Target, an SH3 domain-containing protein: MLGCPQYDTWYVFKNHVDIQPETSGSIAEVLVINAPSGLNVREQADTSARELGKIPNGSKVYVYGEGKDNDGLRWIQVKSNNWVASNGWVATEYLKILSVR

Starting antibody Fv: VH: EVQLVESGGGLVQPGGSLRLSCAASGYNFNIGIINWVRQAPGKGLEWVGWIGVLRRKPTYAADFKRRFTFSLDTSKSTAYLQMNSLRAEDTAVYYCAKDLLPYSEDDDDPIVWGQGTLVTVSS VL: DIQLTQSPSSLSASVGDRVTITCSASQDVSILLNWYQQKPGKAPKVLIYFADSLQSGVPSRFSGSGSGTDFTLTISSLQPEDFATYYCQQTGYLPRTFGQGTKVEIK

Predicted starting complex, target first:
Amino acid sequence: MLGCPQYDTWYVFKNHVDIQPETSGSIAEVLVINAPSGLNVREQADTSARELGKIPNGSKVYVYGEGKDNDGLRWIQVKSNNWVASNGWVATEYLKILSVR
Amino acid sequence: EVQLVESGGGLVQPGGSLRLSCAASGYNFNIGIINWVRQAPGKGLEWVGWIGVLRRKPTYAADFKRRFTFSLDTSKSTAYLQMNSLRAEDTAVYYCAKDLLPYSEDDDDPIVWGQGTLVTVSS
Amino acid sequence: DIQLTQSPSSLSASVGDRVTITCSASQDVSILLNWYQQKPGKAPKVLIYFADSLQSGVPSRFSGSGSGTDFTLTISSLQPEDFATYYCQQTGYLPRTFGQGTKVEIK
């Protein structure tokens, strides 16, 4: 179960038909919430991983790929954006799904 | 049905202490955030702070940081507000409120406030 | 701290009127703004979250708009049960702050 495709099903529970492949694009647009100091974007799905930058609270970004459980948290990848120039990992507890693509 | 019920308010003398409870039901308490907000008689709303249940991490507005403490009993789906060194200006109705749950498509994930509990600080 | 200034502070209106209340933030809060209705002796009730999202069970005559610093709550046709005090709240920065309130009274 660990590191397996069950994390892809998190966003599929409600809208399973138009999930795009990881290599072709994002699977959802999300809003950063409850992160008043900004949402850390990390190189790996790990609380000790190097911070790549922060996404401001209230920002809309795109997530993609498979989710992971690690360090007692659920993680998903965000695409590069205005605040972080590379793809990276964020904790899902700071995300509200706006739409599934 | 999502429901929050505050209790523990009452009359207390200045310098006294009081613990408020916020019993939650109808949603996954363990991944939520509980806000505490107060309203003095005839006044507007003031955010006291919040506690994230998953990480058990409290955050307080500056004026309350030294006198108020948030805690949780997750086995009872209950949040607590311990108030110490109470002053007359702490007289207010105290509310707890559930915030939106994270990483969910469910548009029926409501923001819900309890009915409030009155704290009166008077000699 | 982010100050929210509501306009007007109070208004009188008749049943059927279109009512508009504004909330101006001292800093950009994106869309992280809620609107609440409060009747005397009752807890606040959320109407709108994320600036323009209507909470389930709230009548469609309520709508919200705006982003950044300027936000509007509109009641398209005021009903007798809408006479209350309305508050905006920003949720983007700590401490979370509320507007001073707008009292809507019967004319």
């Amino acid at each position: 179960m660990l590191g397996c495709p069950q994390y892809d099903t998190w966003y599929v529970f409600k809208n399973h038909v138009d999930i795009q492949p990881e290599t072709s694009g994002s699977i959802a647009e999300v809003l950063v919430i409850n992160a008043p100091s900004g949402l850390n974007v990390r190189e790996q799905a790990d609380t000790s991983a190097r911070e790549l930058g922060k996404i401001p609270n209230g920002s809309k970004v795109y997530v993609y790929g498979e989710g992971k459980d690690n360090d007692g948290l659920r993680w998903i990848q965000v695409k590069s954006n205005n605040w972080v120039a590379s793809n990276g990992w964020v904790a899902t507890e700071y995300l509200k799904i706006l739409s599934v693509r | 049905e999502v429901q929050l019920v505050e209790s523990g308010g009452g009359l207390v003398q200045p310098g006294g202490s009081l613990r408020l409870s916020c019993a939650a039901s109808g949603y996954n308490f363990n991944i939520g955030i509980i806000n505490w907000v107060r309203q003095a008689p005839g006044k507007g709303l003031e955010w006291v702070g919040w506690i994230g249940v998953l990480r058990r991490k409290p955050t307080y507005a500056a004026d309350f940081k030294r006198r108020f403490t948030f805690s949780l009993d997750t086995s009872k789906s209950t949040a607590y507000l311990q108030m110490n060194s109470l002053r007359a200006e702490d007289t207010a109705v105290y509310y707890c409120a559930k915030d939106l749950l994270p990483y969910s498509e469910d548009d029926d994930d409501p923001i819900v406030w309890g009915q409030g509990t009155l704290v009166t600080v008077s000699s | 701290d982010i100050q929210l200034t509501q306009s007007p502070s109070s208004l009188s209106a008749s049943v059927g009127d279109r009512v508009t209340i504004t909330c101006s933030a001292s800093q950009d809060v994106s869309i992280l703004l809620n609107w609440y209705q409060q009747k005397p002796g009752k807890a606040p009730k959320v109407l709108i979250y994320f600036a323009d999202s209507l909470q389930s069970g709230v009548p469609s005559r309520f709508s919200g708009s705006g982003s950044g610093t300027d936000f509007t709550l509109t009641i398209s046709s005021l009903q007798p049960e809408d006479f209350a005090t309305y508050y905006c709240q920003q949720t983007g920065y700590l401490p979370r702050t509320f507007g001073q309130g707008t009292k809507v009274e019967i004319k």

Numbering is sequential along each chain, and binder residues are always labelled heavy or light. The site includes target strand residues L95, K96 and I97, nearby loop residues T92 and E93, and a patch formed by L31, I33, N34, P36, N57 and G58. CDR-H3 lies against that strand, CDR-H2 reaches E93, N34 and P36, and the light chain covers the patch. All structures and binding changes here are computed predictions, not laboratory measurements.

## Variant 1

Heavy I33S + light S30Q weakens predicted binding relative to the starting design, the first baseline. In CDR-H1, serine loses isoleucine's packing against target N34. In CDR-L1, glutamine still touches target G58 but lacks serine's hydrogen bond to its backbone. The pose shifts, and either loss could contribute.

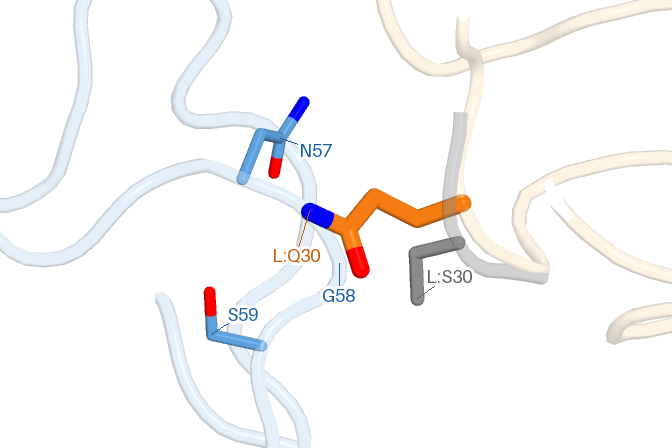
Light S30Q near target N57, G58 and S59, with the old side chain gray, the new one orange and target residues blue. Throughout, dashed lines are the polar contacts of just the one model drawn; some don't hold up in repeat predictions, and the text doesn't count them.

## Variant 2

Light L32R + light Y93M is far less likely to bind, by the model. Light L32 rests against target N57 and G58 in the baseline, while light Y93 in CDR-L3 only grazes target P36. The variant cannot be placed reliably, so its contacts are unknown.

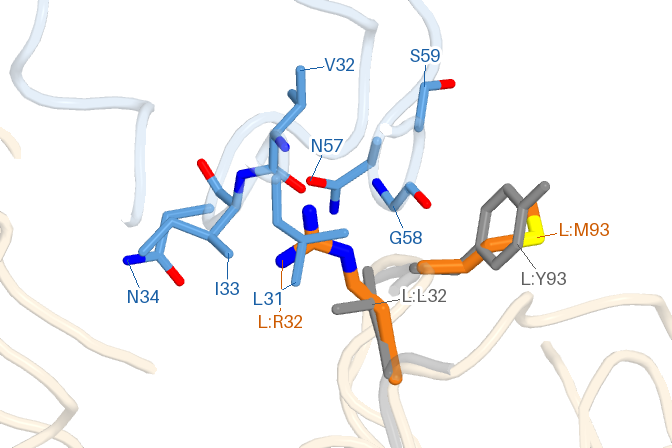
Light L32R + light Y93M laid onto the baseline pose, near target L31, N57 and G58.

## Variant 3

Heavy L101F + heavy P102L is predicted to destabilize the complex greatly. The original CDR-H3 residues supply a backbone hydrogen bond to target K96 and packing against target E93, respectively. No dependable pose emerges, possibly because removing the rigid proline loosens the loop.

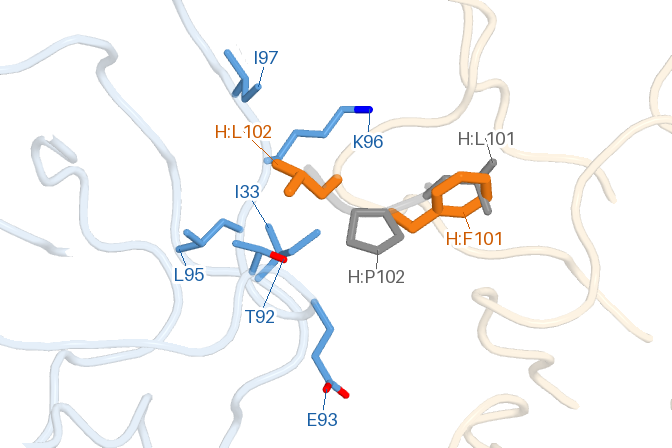
Heavy L101F + heavy P102L laid onto the baseline pose, near target E93 and K96.

## Variant 4

With heavy L101F alone, predicted binding is weaker. The backbone hydrogen bond to target K96 survives, so the contacts do not explain the decline. The larger drop in variant 3 suggests that replacing the proline adds its own cost.

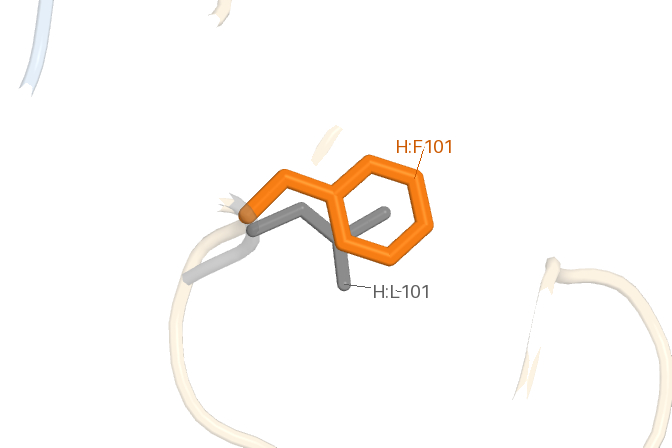
Heavy L101F, with the old binder laid onto the new pose and no target residue close enough to draw.

## Variant 5

Heavy Y103R is predicted to destabilize the complex. This CDR-H3 tyrosine packs against target T92, L95 and I97. Arginine keeps the backbone pairing with L95, touches W10 and hydrogen-bonds to T92, but loses the L95 and I97 packing as the pose shifts. Those nonpolar residues probably suit a ring better than a charge.

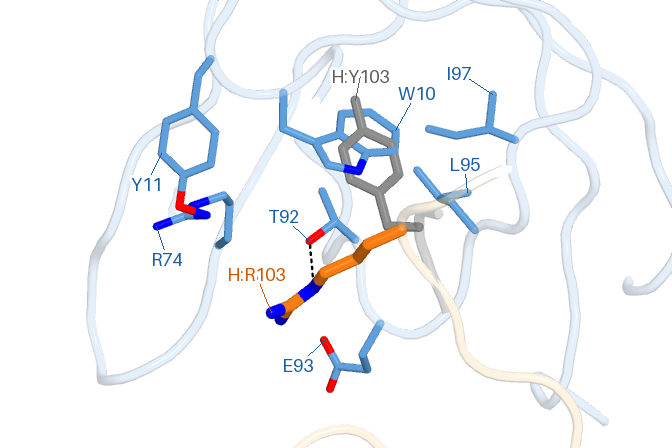
Heavy Y103R with target W10, T92, L95 and I97.

## Variant 6

Heavy E105L strengthens predicted binding and becomes the baseline. Both side chains reach from CDR-H3 to target I97 and V100. Leucine plausibly matches these hydrophobic strand residues without the cost of stripping water from a carboxylate.

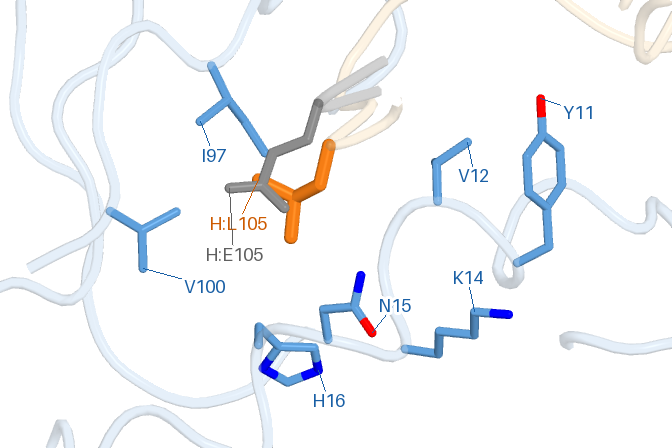
Heavy E105L with target I97 and V100.

## Variant 7

Heavy I33V leaves predicted binding about the same and is not retained. In this baseline, isoleucine only brushes target N34, as does valine, so trimming it seems to sacrifice little. The pose shifts, and heavy L54 gains packing against target E93.

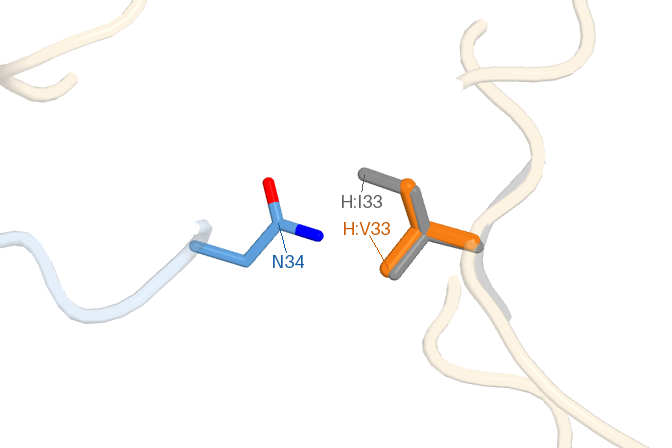
Heavy I33V with target N34.

## Variant 8

Light L32H makes predicted binding far weaker. Leucine lies against the target loop at N57 and G58, whereas histidine yields no reliable pose. Together with variant 2, this suggests that the spot tolerates polar or differently shaped side chains poorly.

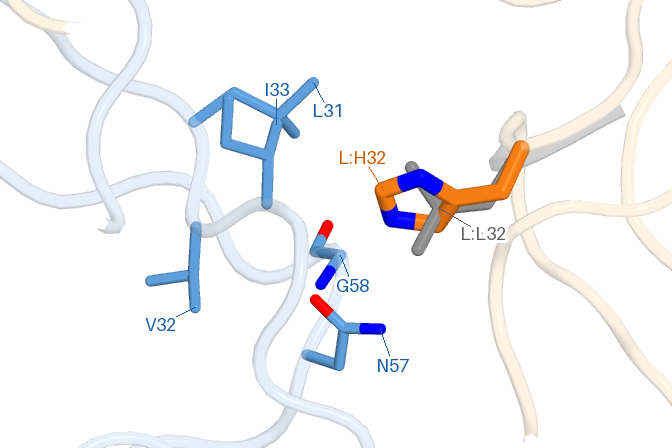
Light L32H with target L31, N57 and G58.

## Variant 9

Heavy S104T + light Y93G is predicted to stabilize the complex, and both replacements join the baseline. Before and after, heavy position 104 only skims target K96 and I97, and light position 93 hardly meets target P36. Elsewhere, heavy L54 regains packing against target E93, and heavy L101 its backbone hydrogen bond to target K96. The benefit may come from loop positioning, but neither replacement can be credited alone.

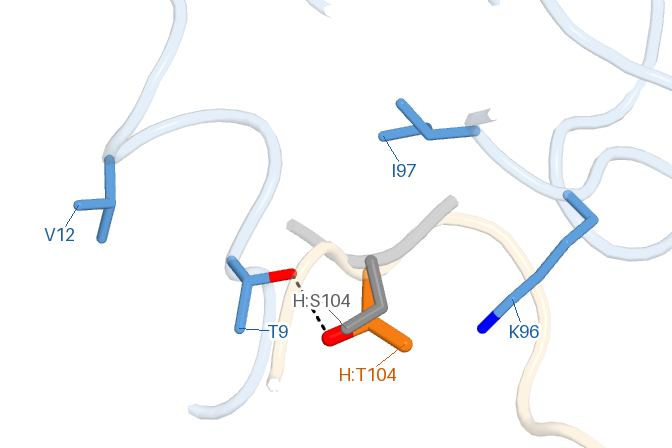
Heavy S104T with target K96 and I97.

## Variant 10

Heavy L101D + heavy T104S is much less likely to bind, by the model. Aspartate keeps the backbone hydrogen bond to target K96, and the restored serine gains one to the same residue. These contacts leave the large decline unexplained.

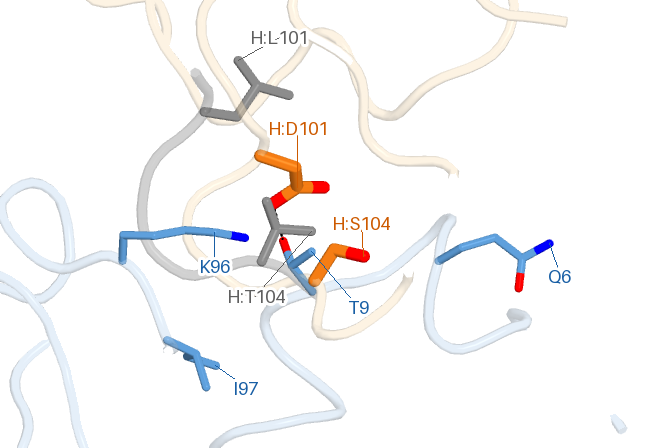
Heavy L101D + heavy T104S with target Q6, T9, K96 and I97.

## Variant 11

Heavy L101F, made on the updated baseline, again weakens predicted binding. The backbone bond to target K96 persists. Leucine may support the loop's shape better than phenylalanine, although the contacts do not show this.

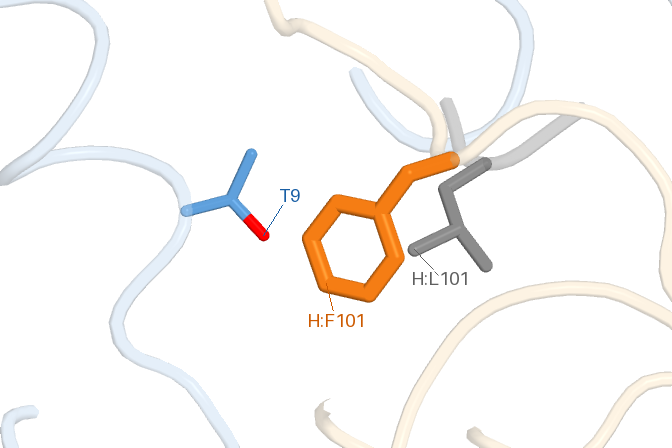
Heavy L101F with target T9.

## Variant 12

Heavy Y103F + light F50V leaves predicted binding essentially unchanged, and the baseline stands. Heavy F103 keeps tyrosine's contacts and adds target T9, F13 and I76, including a backbone hydrogen bond to T9. In CDR-L2, valine retains target L31 but gives up I33 and K96. Heavy L54 loses its packing against target E93, and heavy L100 and heavy L101 their contacts with target K96. Gains and losses may cancel.

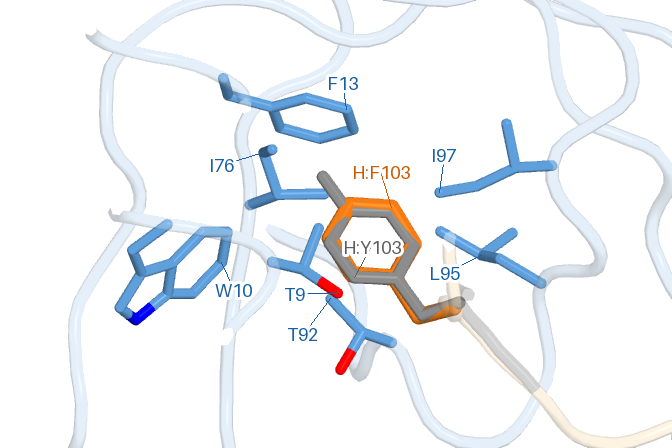
Heavy Y103F with target T9, W10, F13, I76, T92, L95 and I97.

## Variant 13

Heavy D109M is predicted to destabilize the complex. The CDR-H3 aspartate forms a salt bridge with target K96, while neutral methionine finds no lasting partner. Losing the charge pair probably outweighs new packing between heavy I33 and target N34.

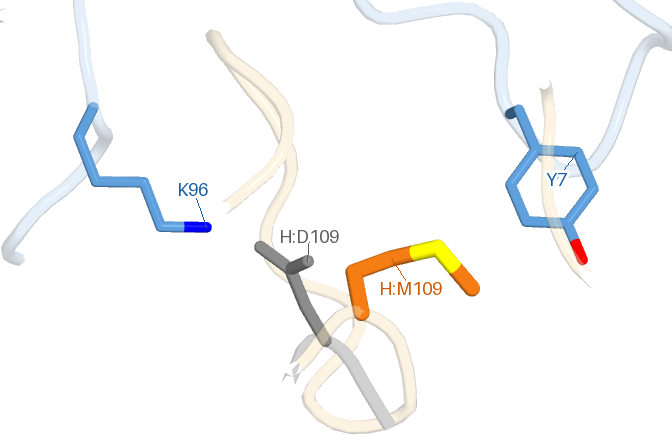
Heavy D109M with target Y7 and K96.

## Variant 14

With heavy L100E, predicted binding is weaker. This CDR-H3 leucine packs against target K96, which glutamate scarcely reaches despite its opposite charge. The pose shifts, adding contacts with target V12, H16 and N34 that apparently fail to compensate.

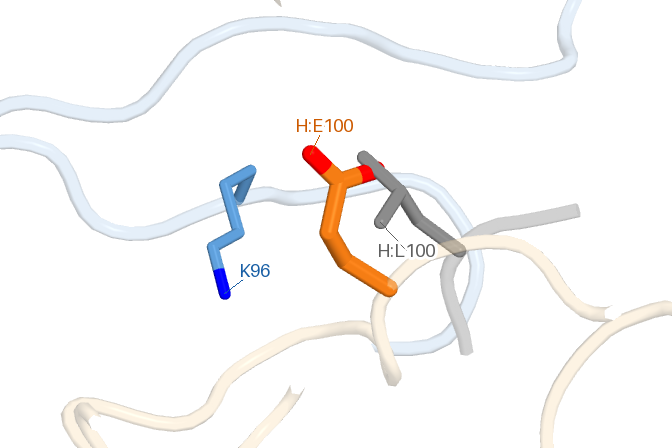
Heavy L100E with target K96.

## Variant 15

Heavy N28I + heavy L100W is less likely to bind, by the model. Heavy position 28, in CDR-H1, has no persistent contact in either form. Tryptophan keeps target K96 and adds I33 and N34, but heavy L101 loses its backbone bond to target K96. The bulky ring may displace the loop, though its effect is not isolated.

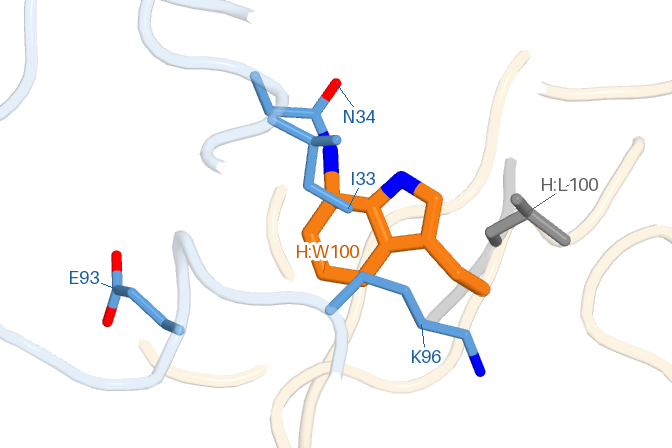
Heavy L100W with target I33, N34, E93 and K96.

## Variant 16

Heavy Y103G + light I31L weakens predicted binding. Glycine preserves the backbone pairing with target L95 but forfeits the ring's packing against W10, T92, L95 and I97. The CDR-L1 replacement trades packing against target L31 for a glancing contact with K60, and heavy L100 stops packing against target K96. Lost packing on either chain could be responsible.

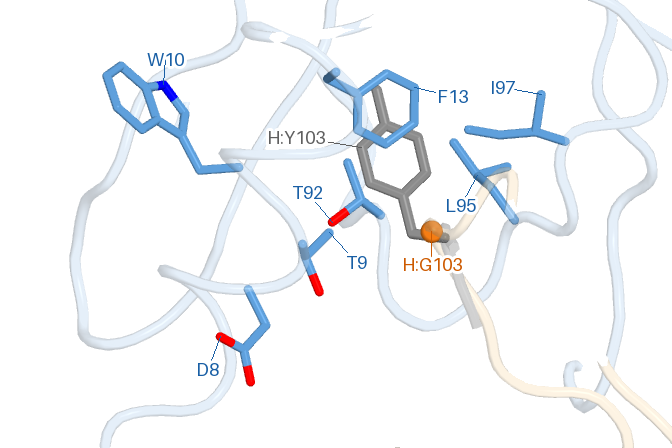
Heavy Y103G with target W10, T92, L95 and I97.

## Variant 17

Heavy L105M + light F50V is about as likely to bind as the baseline, by the model, and is not carried forward. Methionine covers target I97 and V100 as leucine does, consistent with a nonpolar preference. Valine again keeps only target L31, and the contacts of heavy L100 and heavy L101 with target K96 lapse without an evident net cost.

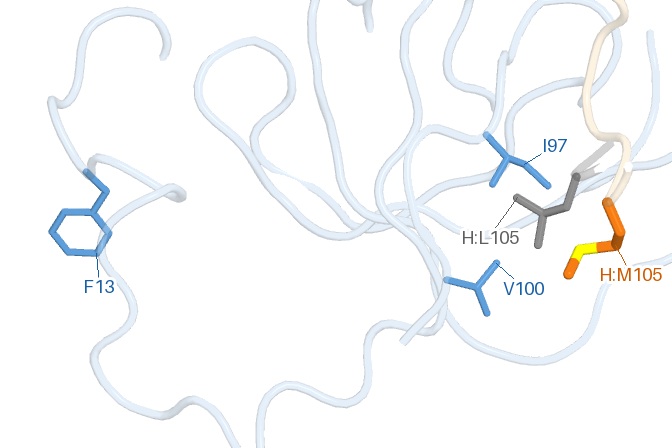
Heavy L105M with target F13, I97 and V100.

## Overall best design

The best design carries heavy E105L + heavy S104T + light Y93G. Its interface is confidently modelled, and its predicted binding is far stronger than the starting design's.

Final sequence: VH: EVQLVESGGGLVQPGGSLRLSCAASGYNFNIGIINWVRQAPGKGLEWVGWIGVLRRKPTYAADFKRRFTFSLDTSKSTAYLQMNSLRAEDTAVYYCAKDLLPYTLDDDDPIVWGQGTLVTVSS VL: DIQLTQSPSSLSASVGDRVTITCSASQDVSILLNWYQQKPGKAPKVLIYFADSLQSGVPSRFSGSGSGTDFTLTISSLQPEDFATYYCQQTGGLPRTFGQGTKVEIK

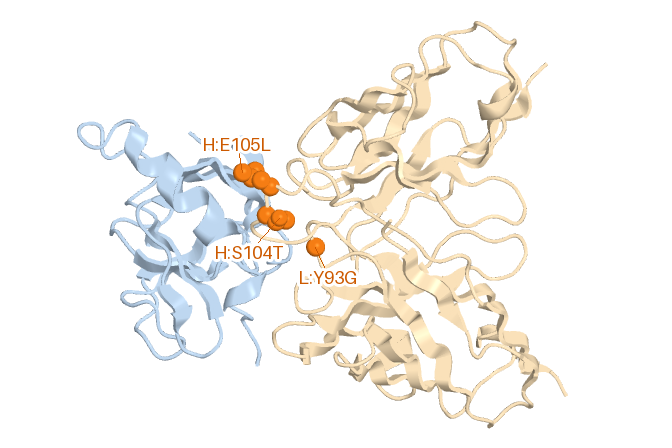
The final complex, with the target pale blue, the binder pale orange and side chains that differ from the start as orange spheres.

The predictions favor a CDR-H3 that pairs its backbone with target L95 and covers the nonpolar surface nearby. This means an aromatic ring at heavy 103 and a hydrophobic side chain at heavy 105, leucine or possibly methionine, against target I97 and V100. Target K96 is best served by heavy D109 for charge pairing and heavy L100 for packing, with heavy L101 and probably heavy P102 preserved beside them.

On the light chain, the predictions favor leucine at position 32 against target N57 and G58, while light F50 appears more tolerant. Heavy R55 pairs with target E93, and heavy W50 and light R96 engage target N34, though no variant tests these positions.

The predictions argue against histidine and probably arginine at light 32, arginine and probably glycine at heavy 103, phenylalanine at heavy 101, glutamate at heavy 100, and losing the acid at heavy 109. Neither extra contacts nor an added opposite charge guarantees stronger predicted binding.